Mutational analysis of a minibinder against an archaeal JAB domain-containing protein

The target was a JAB domain-containing protein from Archaea, represented by a sequence that may be a single domain of it: MIQLPDAHTLQFEDATWQNACLAASERRVEDADLLAAQTALAQAGRWDGVYVLSVMAGLETSVLIDAEDRVFIDWGTAGQVTLQPPVGGRLPFKLWVHTHPRFASYWSGTDTNSLSLGARILEAALVLGQPGPKQSKNRSMTEVEDTSKLGDHGPLSQWTDEEPVPWSEWYVLNDIATEGLE

Its site comprised a loop rich in proline and glycine and a nearby helix end. The binder, a helical miniprotein of 67 residues, started as: SKFTLESLKETFRQSKERQPGYDLKDEKDLDLFLNLVIFRSKQEFGDDFDEDEYYDMVRNELLEEVR

Folding the sequences together gives this model.
């Protein structure tokens, strides 16, 4: 069983987590326990858990949070998942999170196409990979201090290109206790 | 797919069927919904669709569909 730090703050039972891990490892992406665990992790901002399930599956996964804080989950391939507004999702989308299981946290061509297309509908994005989460925020929809740009012109000039935060630092920044984890 | 006015109107109609939570007679909801239609149009038509040049035209044409 994969152990997450600070697990007592998570809103699911151990049996649900064990079943979610098994489903992920078997690429059963429509499994109810997997979806429940991903939803609870996303609601808690526990992106480490979302990343772990993606790594176990060897597939990219997507979490989209709408204006009413509803969580929508999608699964992709080993090498991509795209921004897909779900049926019933309410604009603007607050956050699009996707994973690069076992590879770098960077904005690929597919990812920058998603951000370019999303410039009128998405406030922020997060890519989960090595060495940790990498953020982009949309200047056209929210106030942003960072001056970096994904592109010099067009929609990508509205998106920041912030440095990834290593997972160990991310835990500290989010007050997640990691005692006993190696 | 080639961008045409008819294909844009079809994208709008399909989006309307899938997103019943928007009150398209409310100006704020309509503008939010139109941003979704623009997203889908850019996906469908790629570089053939220039949202910056056509936003007001798209909005005007699609208002006829809600009336």
């Amino acid at each position: 069983m994969i152990q997450l730090p600070d697990a007592h703050t998570l809103q699911f039972e151990d049996a649900t987590w064990q079943n979610a891990c098994l489903a992920a490892s078997e690429r059963r992406v429509e499994d109810a326990d997997l979806l429940a665990a991903q939803t609870a992790l996303a609601q808690a901002g526990r992106w480490d858990g979302v990343y772990v399930l993606s790594v176990m599956a060897g597939l990219e996964t997507s979490v989209l949070i709408d204006a009413e804080d509803r969580v929508f989950i999608d699964w992709g391939t080993a090498g991509q998942v795209t921004l897909q507004p779900p049926v019933g999702g309410r604009l603007p989308f607050k956050l699009w999170v996707h994973t690069h299981p076992r590879f770098a946290s960077y904005w690929s061509g597919t990812d920058t196409n998603s951000l370019s297309l999303g410039a009128r509908i998405l406030e922020a994005a997060l890519v989960l990979g090595q060495p940790g989460p990498k953020q982009s925020k949309n200047r056209s929809m929210t106030e942003v201090e960072d001056t970096s740009k994904l592109g010099d012109h067009g929609p990508l000039s509205q998106w920041t290109d912030e440095e990834p935060v290593p997972w160990s630092e991310w835990y500290v920044l989010n007050d997640i206790a990691t005692e006993g984890l190696e | 797919s080639k961008f045409t006015l008819e294909s844009l109107k079809e994208t709008f109609r399909q989006s309307k069927e899938r997103q019943p939570g928007y009150d398209l007679k409310d100006e704020k909801d309509l503008d939010l919904f139109l941003n979704l239609v623009i997203f889908r149009s850019k996906q469908e038509f790629g570089d053939d669709f220039d949202e910056d040049e056509y936003y007001d035209m798209v909005r005007n044409e699609l208002l006829e569909e809600v009336r």

On the target, the loop ran from Leu83 to Pro92, and the helix supplied Ser116, Leu117 and Gly118, with Arg120 and Ile121 just beyond. All residues cited with numbers up to 67 belong to the binder. Every structure and binding outcome described here was computed, and none was measured. Each round began from the best design so far, and mutations were carried forward only where stated.

In round 1, Phe39Leu greatly reduced predicted binding. Phe39, on the binder's second helix, had lain against target Leu83, Pro85, Leu117, Gly118 and Ile121, joining both parts of the site. With leucine the binder could not be placed reliably, which suggested that the larger ring anchored it.

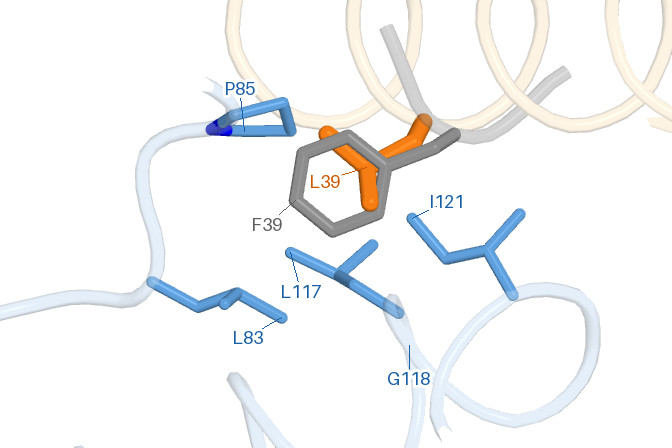
Phe39Leu is shown with the old side chain in gray, the new one in orange, and target Leu83, Pro85, Leu117, Gly118 and Ile121 in blue. In every panel, a dashed line is a polar contact in that particular model; some don't hold up in repeat predictions, and the text doesn't count them.

Gln43Leu, in round 2, came out behind in the prediction. One helical turn beyond Phe39, the glutamine had hydrogen-bonded to target Gln84. Leucine cannot form that bond, and its glancing contact with Leu117 apparently did not compensate.

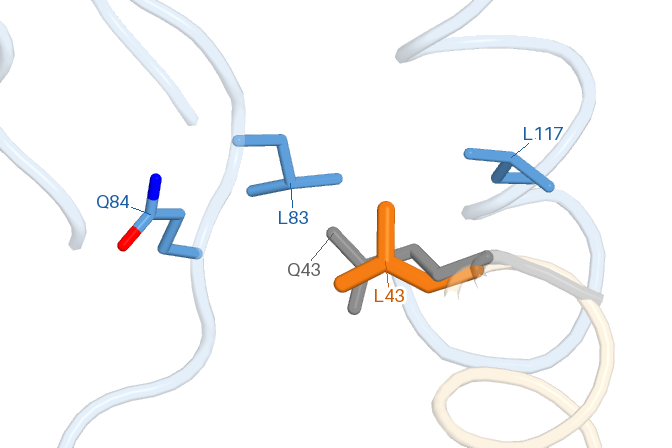
Gln43Leu is shown with target Leu83, Gln84 and Leu117.

Round 3 introduced Asp29Thr, and the modelled interface deteriorated sharply. This second-helix position lost its salt bridge to target Arg90. Other contacts also rearranged, including loss of the bond from binder Gln43 to target Gln84, so the salt bridge may not have been the whole cause.

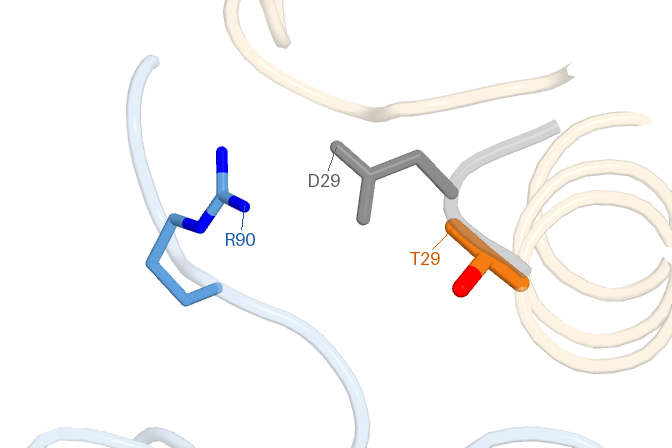
Asp29Thr is shown with target Arg90.

In round 4, Arg18Glu + Gln19Tyr + Tyr55Phe improved predicted binding. Glu18, on the first helix, stayed against target Val87 and gained a backbone-to-backbone hydrogen bond with Gly88. In the adjoining binder loop, Gln19 had bonded to the target backbone at Pro86 and Gly88, whereas Tyr19 bonded at Pro85 and Pro86 and lay along Pro86 to Gly89. Phe55 retained the contact with target Arg120. A flat ring with a polar tip plausibly suits this exposed backbone, although no mutation could be credited alone. All three were carried forward.

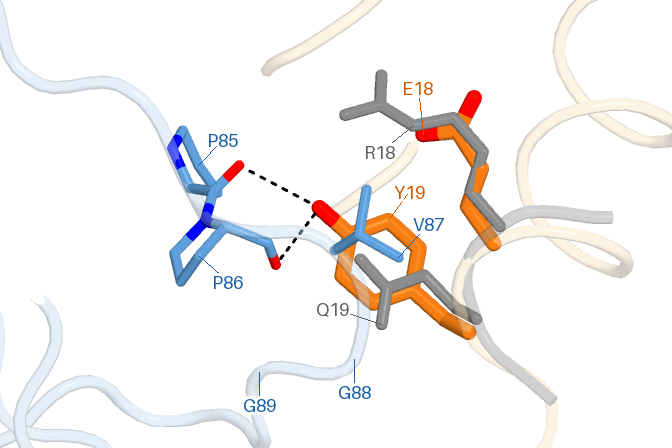
Gln19Tyr and Arg18Glu are shown with target Pro85 to Gly89.

The predicted effect of Asp47Ser, in round 5, was negative. Neither residue at this binder loop position made lasting contact with the target. Binder Gln43 exchanged its bond to target Gln84 for contacts with Leu83 and Leu117, but this offered no clear explanation.

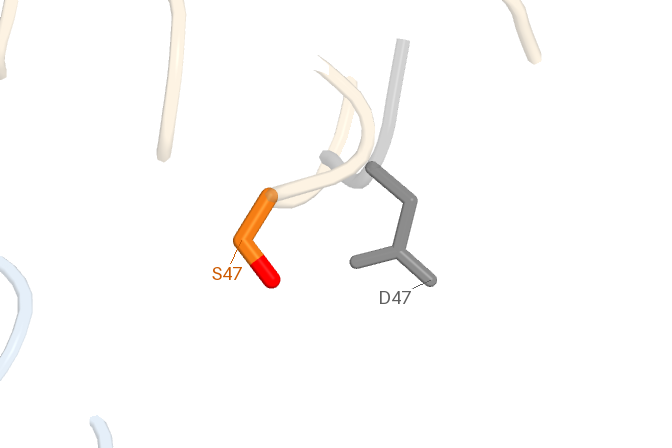
Asp47Ser is shown, with no target residue near enough to draw.

Leu32Ile + Phe39Ala + Phe55Glu, in round 6, made the design far less likely to bind, by the model. Ile32 still met target Leu91, and Glu55 formed a salt bridge with Arg120, but Ala39 reached only Ile121. Emptying the hydrophobic patch was the likeliest cause, in keeping with round 1.

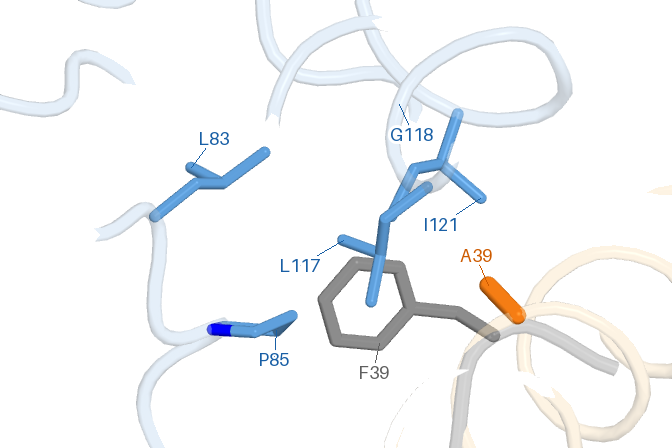
Phe39Ala is shown with target Leu83, Pro85, Leu117, Gly118 and Ile121.

With Phe33Ile, in round 7, the modelled interface improved. The second-helix phenylalanine had made no persistent target contact, and isoleucine only grazed target Leu91, so the contacts left the gain unexplained. The salt bridge from binder Asp29 to target Arg90 disappeared, implying that it was dispensable here. Ile33 was retained.

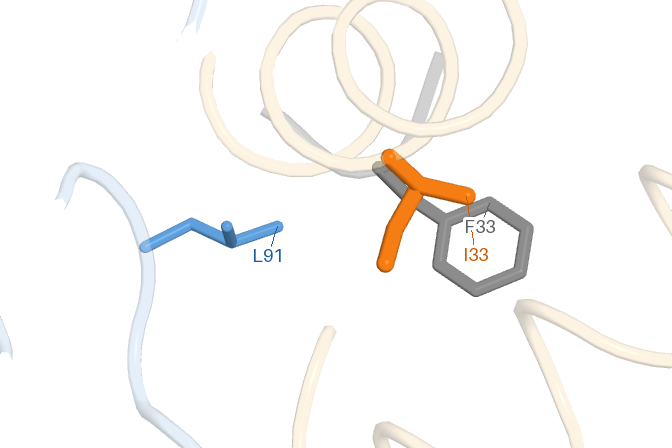
Phe33Ile is shown with target Leu91.

Round 8 combined Tyr19Gly + Tyr22Gln + Asn35Trp and came out far behind in the prediction. Gly19 lost the tyrosine's bonds to the backbone of target Pro85 and Pro86, Gln22 bonded to Arg90 instead of the Leu91 backbone, and Trp35 remained against Arg120. The binder also shifted on the target, perhaps because its loop had lost both rings.

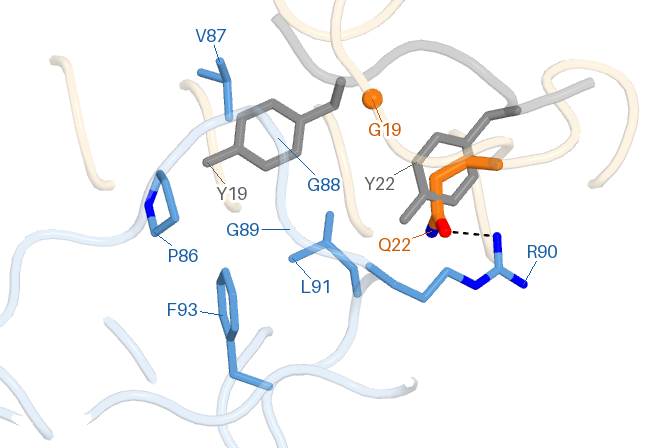
Tyr19Gly and Tyr22Gln are shown with target Pro86 to Leu91 and Phe93.

Tyr19Trp reduced predicted binding in round 9. Tryptophan covered more of the target loop and kept the bond to the Pro86 backbone, but lost the one to Pro85. The placement of the tyrosine hydroxyl therefore seemed more valuable than added surface.

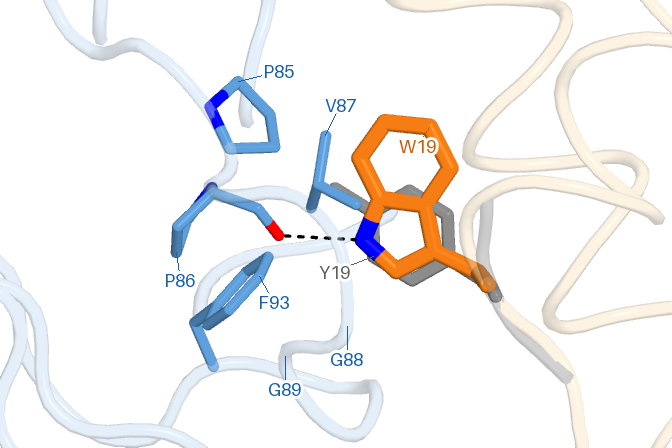
Tyr19Trp is shown with target Pro85 to Gly89 and Phe93.

In round 10, Asn35Thr + Lys42Arg + Glu51Gln had a strongly negative predicted effect. Thr35 added contact with target Ile121 and Arg42 stayed on Leu117, while neutral Gln51, on the third helix, gave up the salt bridge to Arg120. That loss may have contributed, although binder Tyr19 also lost its bond to target Pro85.

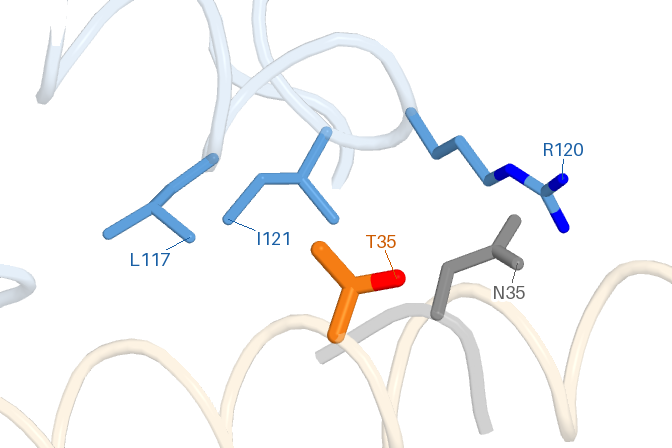
Asn35Thr is shown with target Leu117, Arg120 and Ile121.

Round 11 tested Tyr22Phe, and predicted binding was greatly reduced. The ring, in the binder loop, lay against target Arg90 and Leu91, but without the hydroxyl its hydrogen bond to the Leu91 backbone was gone. Binder Tyr19 lost its Pro85 bond too, suggesting that this hydroxyl helped align the two loops.

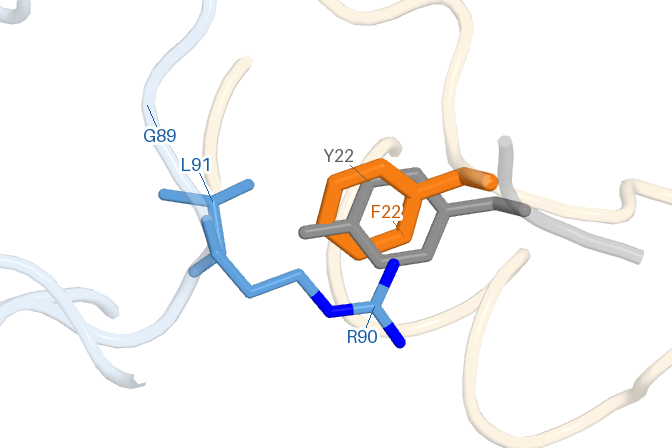
Tyr22Phe is shown with target Gly89, Arg90 and Leu91.

With Glu18Lys + Phe39Val + Phe55Tyr, in round 12, the modelled interface deteriorated markedly. Lys18 preserved the contacts of Glu18, and Tyr55 lost an already faint contact with target Arg120. Val39 reached Leu117 and Ile121 but no longer Leu83, Pro85 or Gly118, again pointing to an underfilled patch.

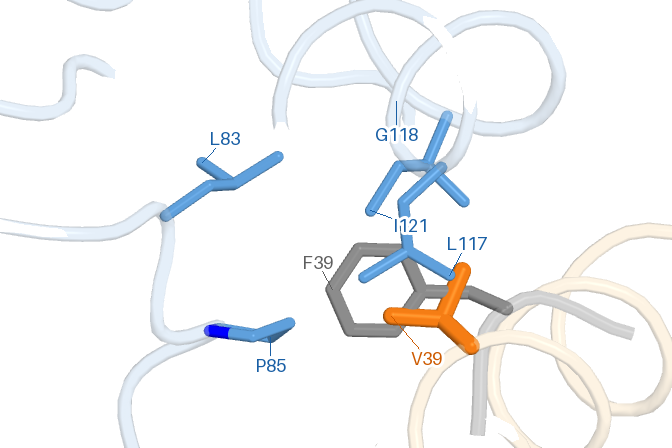
Phe39Val is shown with target Leu83, Pro85, Leu117, Gly118 and Ile121.

Ser41Leu, in round 13, came out ahead in the prediction. Neither residue engaged the target steadily, but binder Lys42 regained a bond to the backbone of target Ser116 and ceased to crowd the similarly charged Arg120. Binder Asn35 gained a bond to that arginine, and Phe55 settled against it. Leucine favors helices and may have acted indirectly by steadying the second helix. It joined the best design so far.

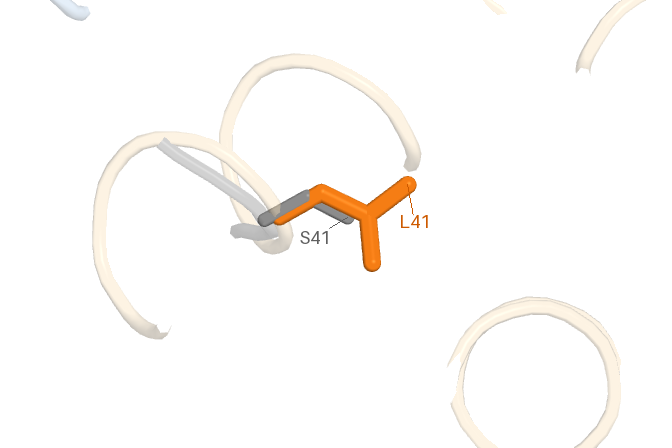
Ser41Leu is shown, with no target residue near enough to draw.

In round 14, Glu18Tyr + Ile38Asp + Glu51Asp left the design less likely to bind, by the model. Tyr18 kept the existing contacts, and both aspartates formed salt bridges with target Arg120. However, position 51 no longer packed against that arginine, and binder Asn35 and Lys42 lost their hydrogen bonds. The added charge apparently did not repay these losses.

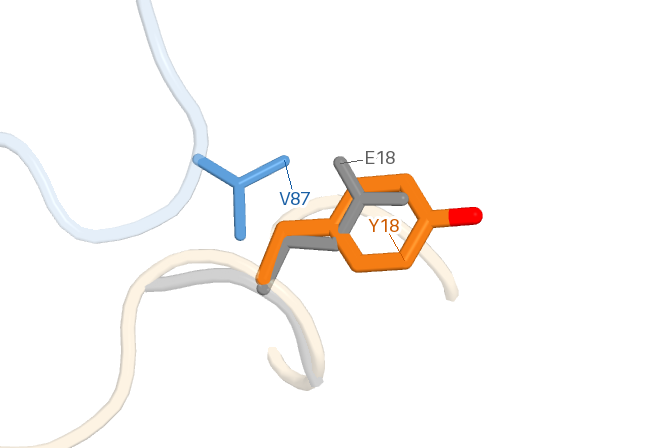
Glu18Tyr is shown with target Val87.

Glu18Arg + Tyr19Gln + Ile33Phe restored three starting residues in round 15, and the predicted effect was negative. Arg18 and Gln19 both bonded to the backbone of the target loop, and binder Asp29 paired with target Arg90 again. Yet Gln19 covered less of the loop and Phe33 lost touch with Leu91, so polar contacts seemed not to replace the packing.

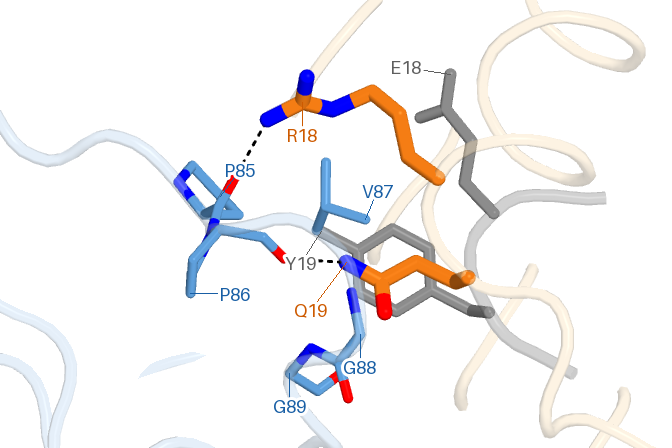
Tyr19Gln and Glu18Arg are shown with target Pro85 to Gly89.

Round 16 applied Phe39Leu to the best design so far, and it fell far behind in the prediction. This time leucine could be placed, touching target Pro85, Leu117 and Ile121 but missing Leu83 and Gly118. Hydrophobicity alone appeared insufficient without the reach of the ring.

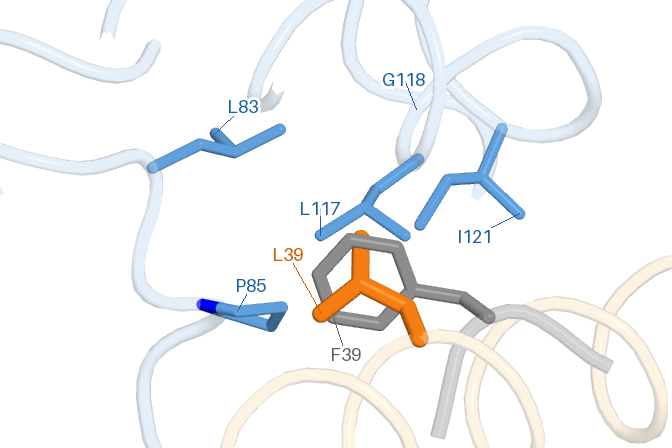
Phe39Leu is shown with target Leu83, Pro85, Leu117, Gly118 and Ile121.

Glu18Tyr + Leu32Ala + Asn35Arg sharply reduced predicted binding in round 17. Ala32 still met target Leu91, and Arg35 lay against Leu91 and Arg120, bonding to the latter's backbone. Tyr18 lacked the backbone bond to Gly88, and binder Tyr19 lost its bonds to Pro85 and Pro86. A loosened hold on the target loop was a plausible cause, though not attributable to one mutation.

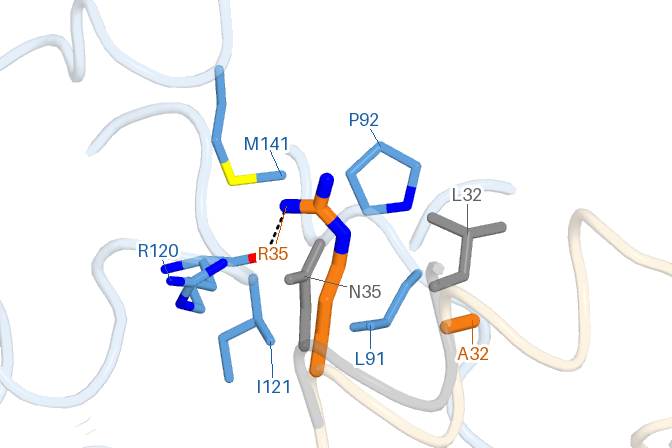
Asn35Arg and Leu32Ala are shown with target Leu91, Pro92, Arg120, Ile121 and Met141.

In round 18, with Glu18Asp + Leu32Phe + Lys42Ala, the modelled interface deteriorated. Asp18 preserved the earlier contacts, and Phe32 extended from target Leu91 to Pro92. Ala42 lost the Ser116 bond and most contact with Leu117, which may explain the result, together with the lost bond from binder Asn35 to target Arg120.

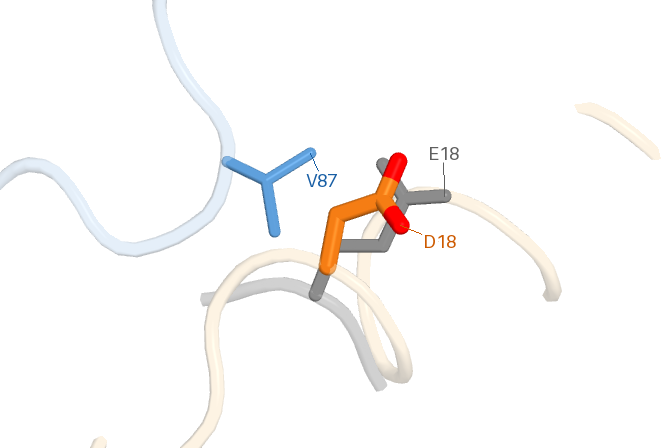
Glu18Asp is shown with target Val87.

The best design overall came from round 13 and carried Arg18Glu + Gln19Tyr + Phe33Ile + Ser41Leu + Tyr55Phe. Its interface was modelled with confidence, and its predicted binding was greatly improved over the start. Its sequence was: SKFTLESLKETFRQSKEEYPGYDLKDEKDLDLILNLVIFRLKQEFGDDFDEDEYFDMVRNELLEEVR

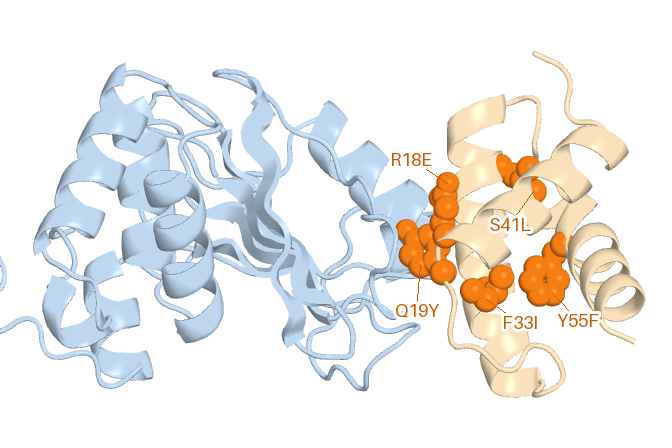
The whole final complex is shown with the target in pale blue, the binder in pale orange, and side chains that differ from the start as orange spheres.

Taken together, the predictions favored a binder with phenylalanine at position 39, spanning the hydrophobic patch between the target's loop and helix, and tyrosines at 19 and 22, combining ring packing with hydrogen bonds to the loop backbone. Glutamine was preferred to leucine at 43, and aspartate to threonine at 29. On weaker evidence from combined mutations, they favored Asn35, Ile38 and Glu51 as mixed polar, nonpolar and acidic partners for target Arg120, Leu32 against target Leu91, and Lys42 reaching target Ser116 and Leu117. Ile33 and Leu41 were favored despite little or no direct contact. The predictions argued against smaller side chains at 39, against removing either loop hydroxyl, and against adding bulk or salt bridges at the expense of existing hydrogen bonds and packing.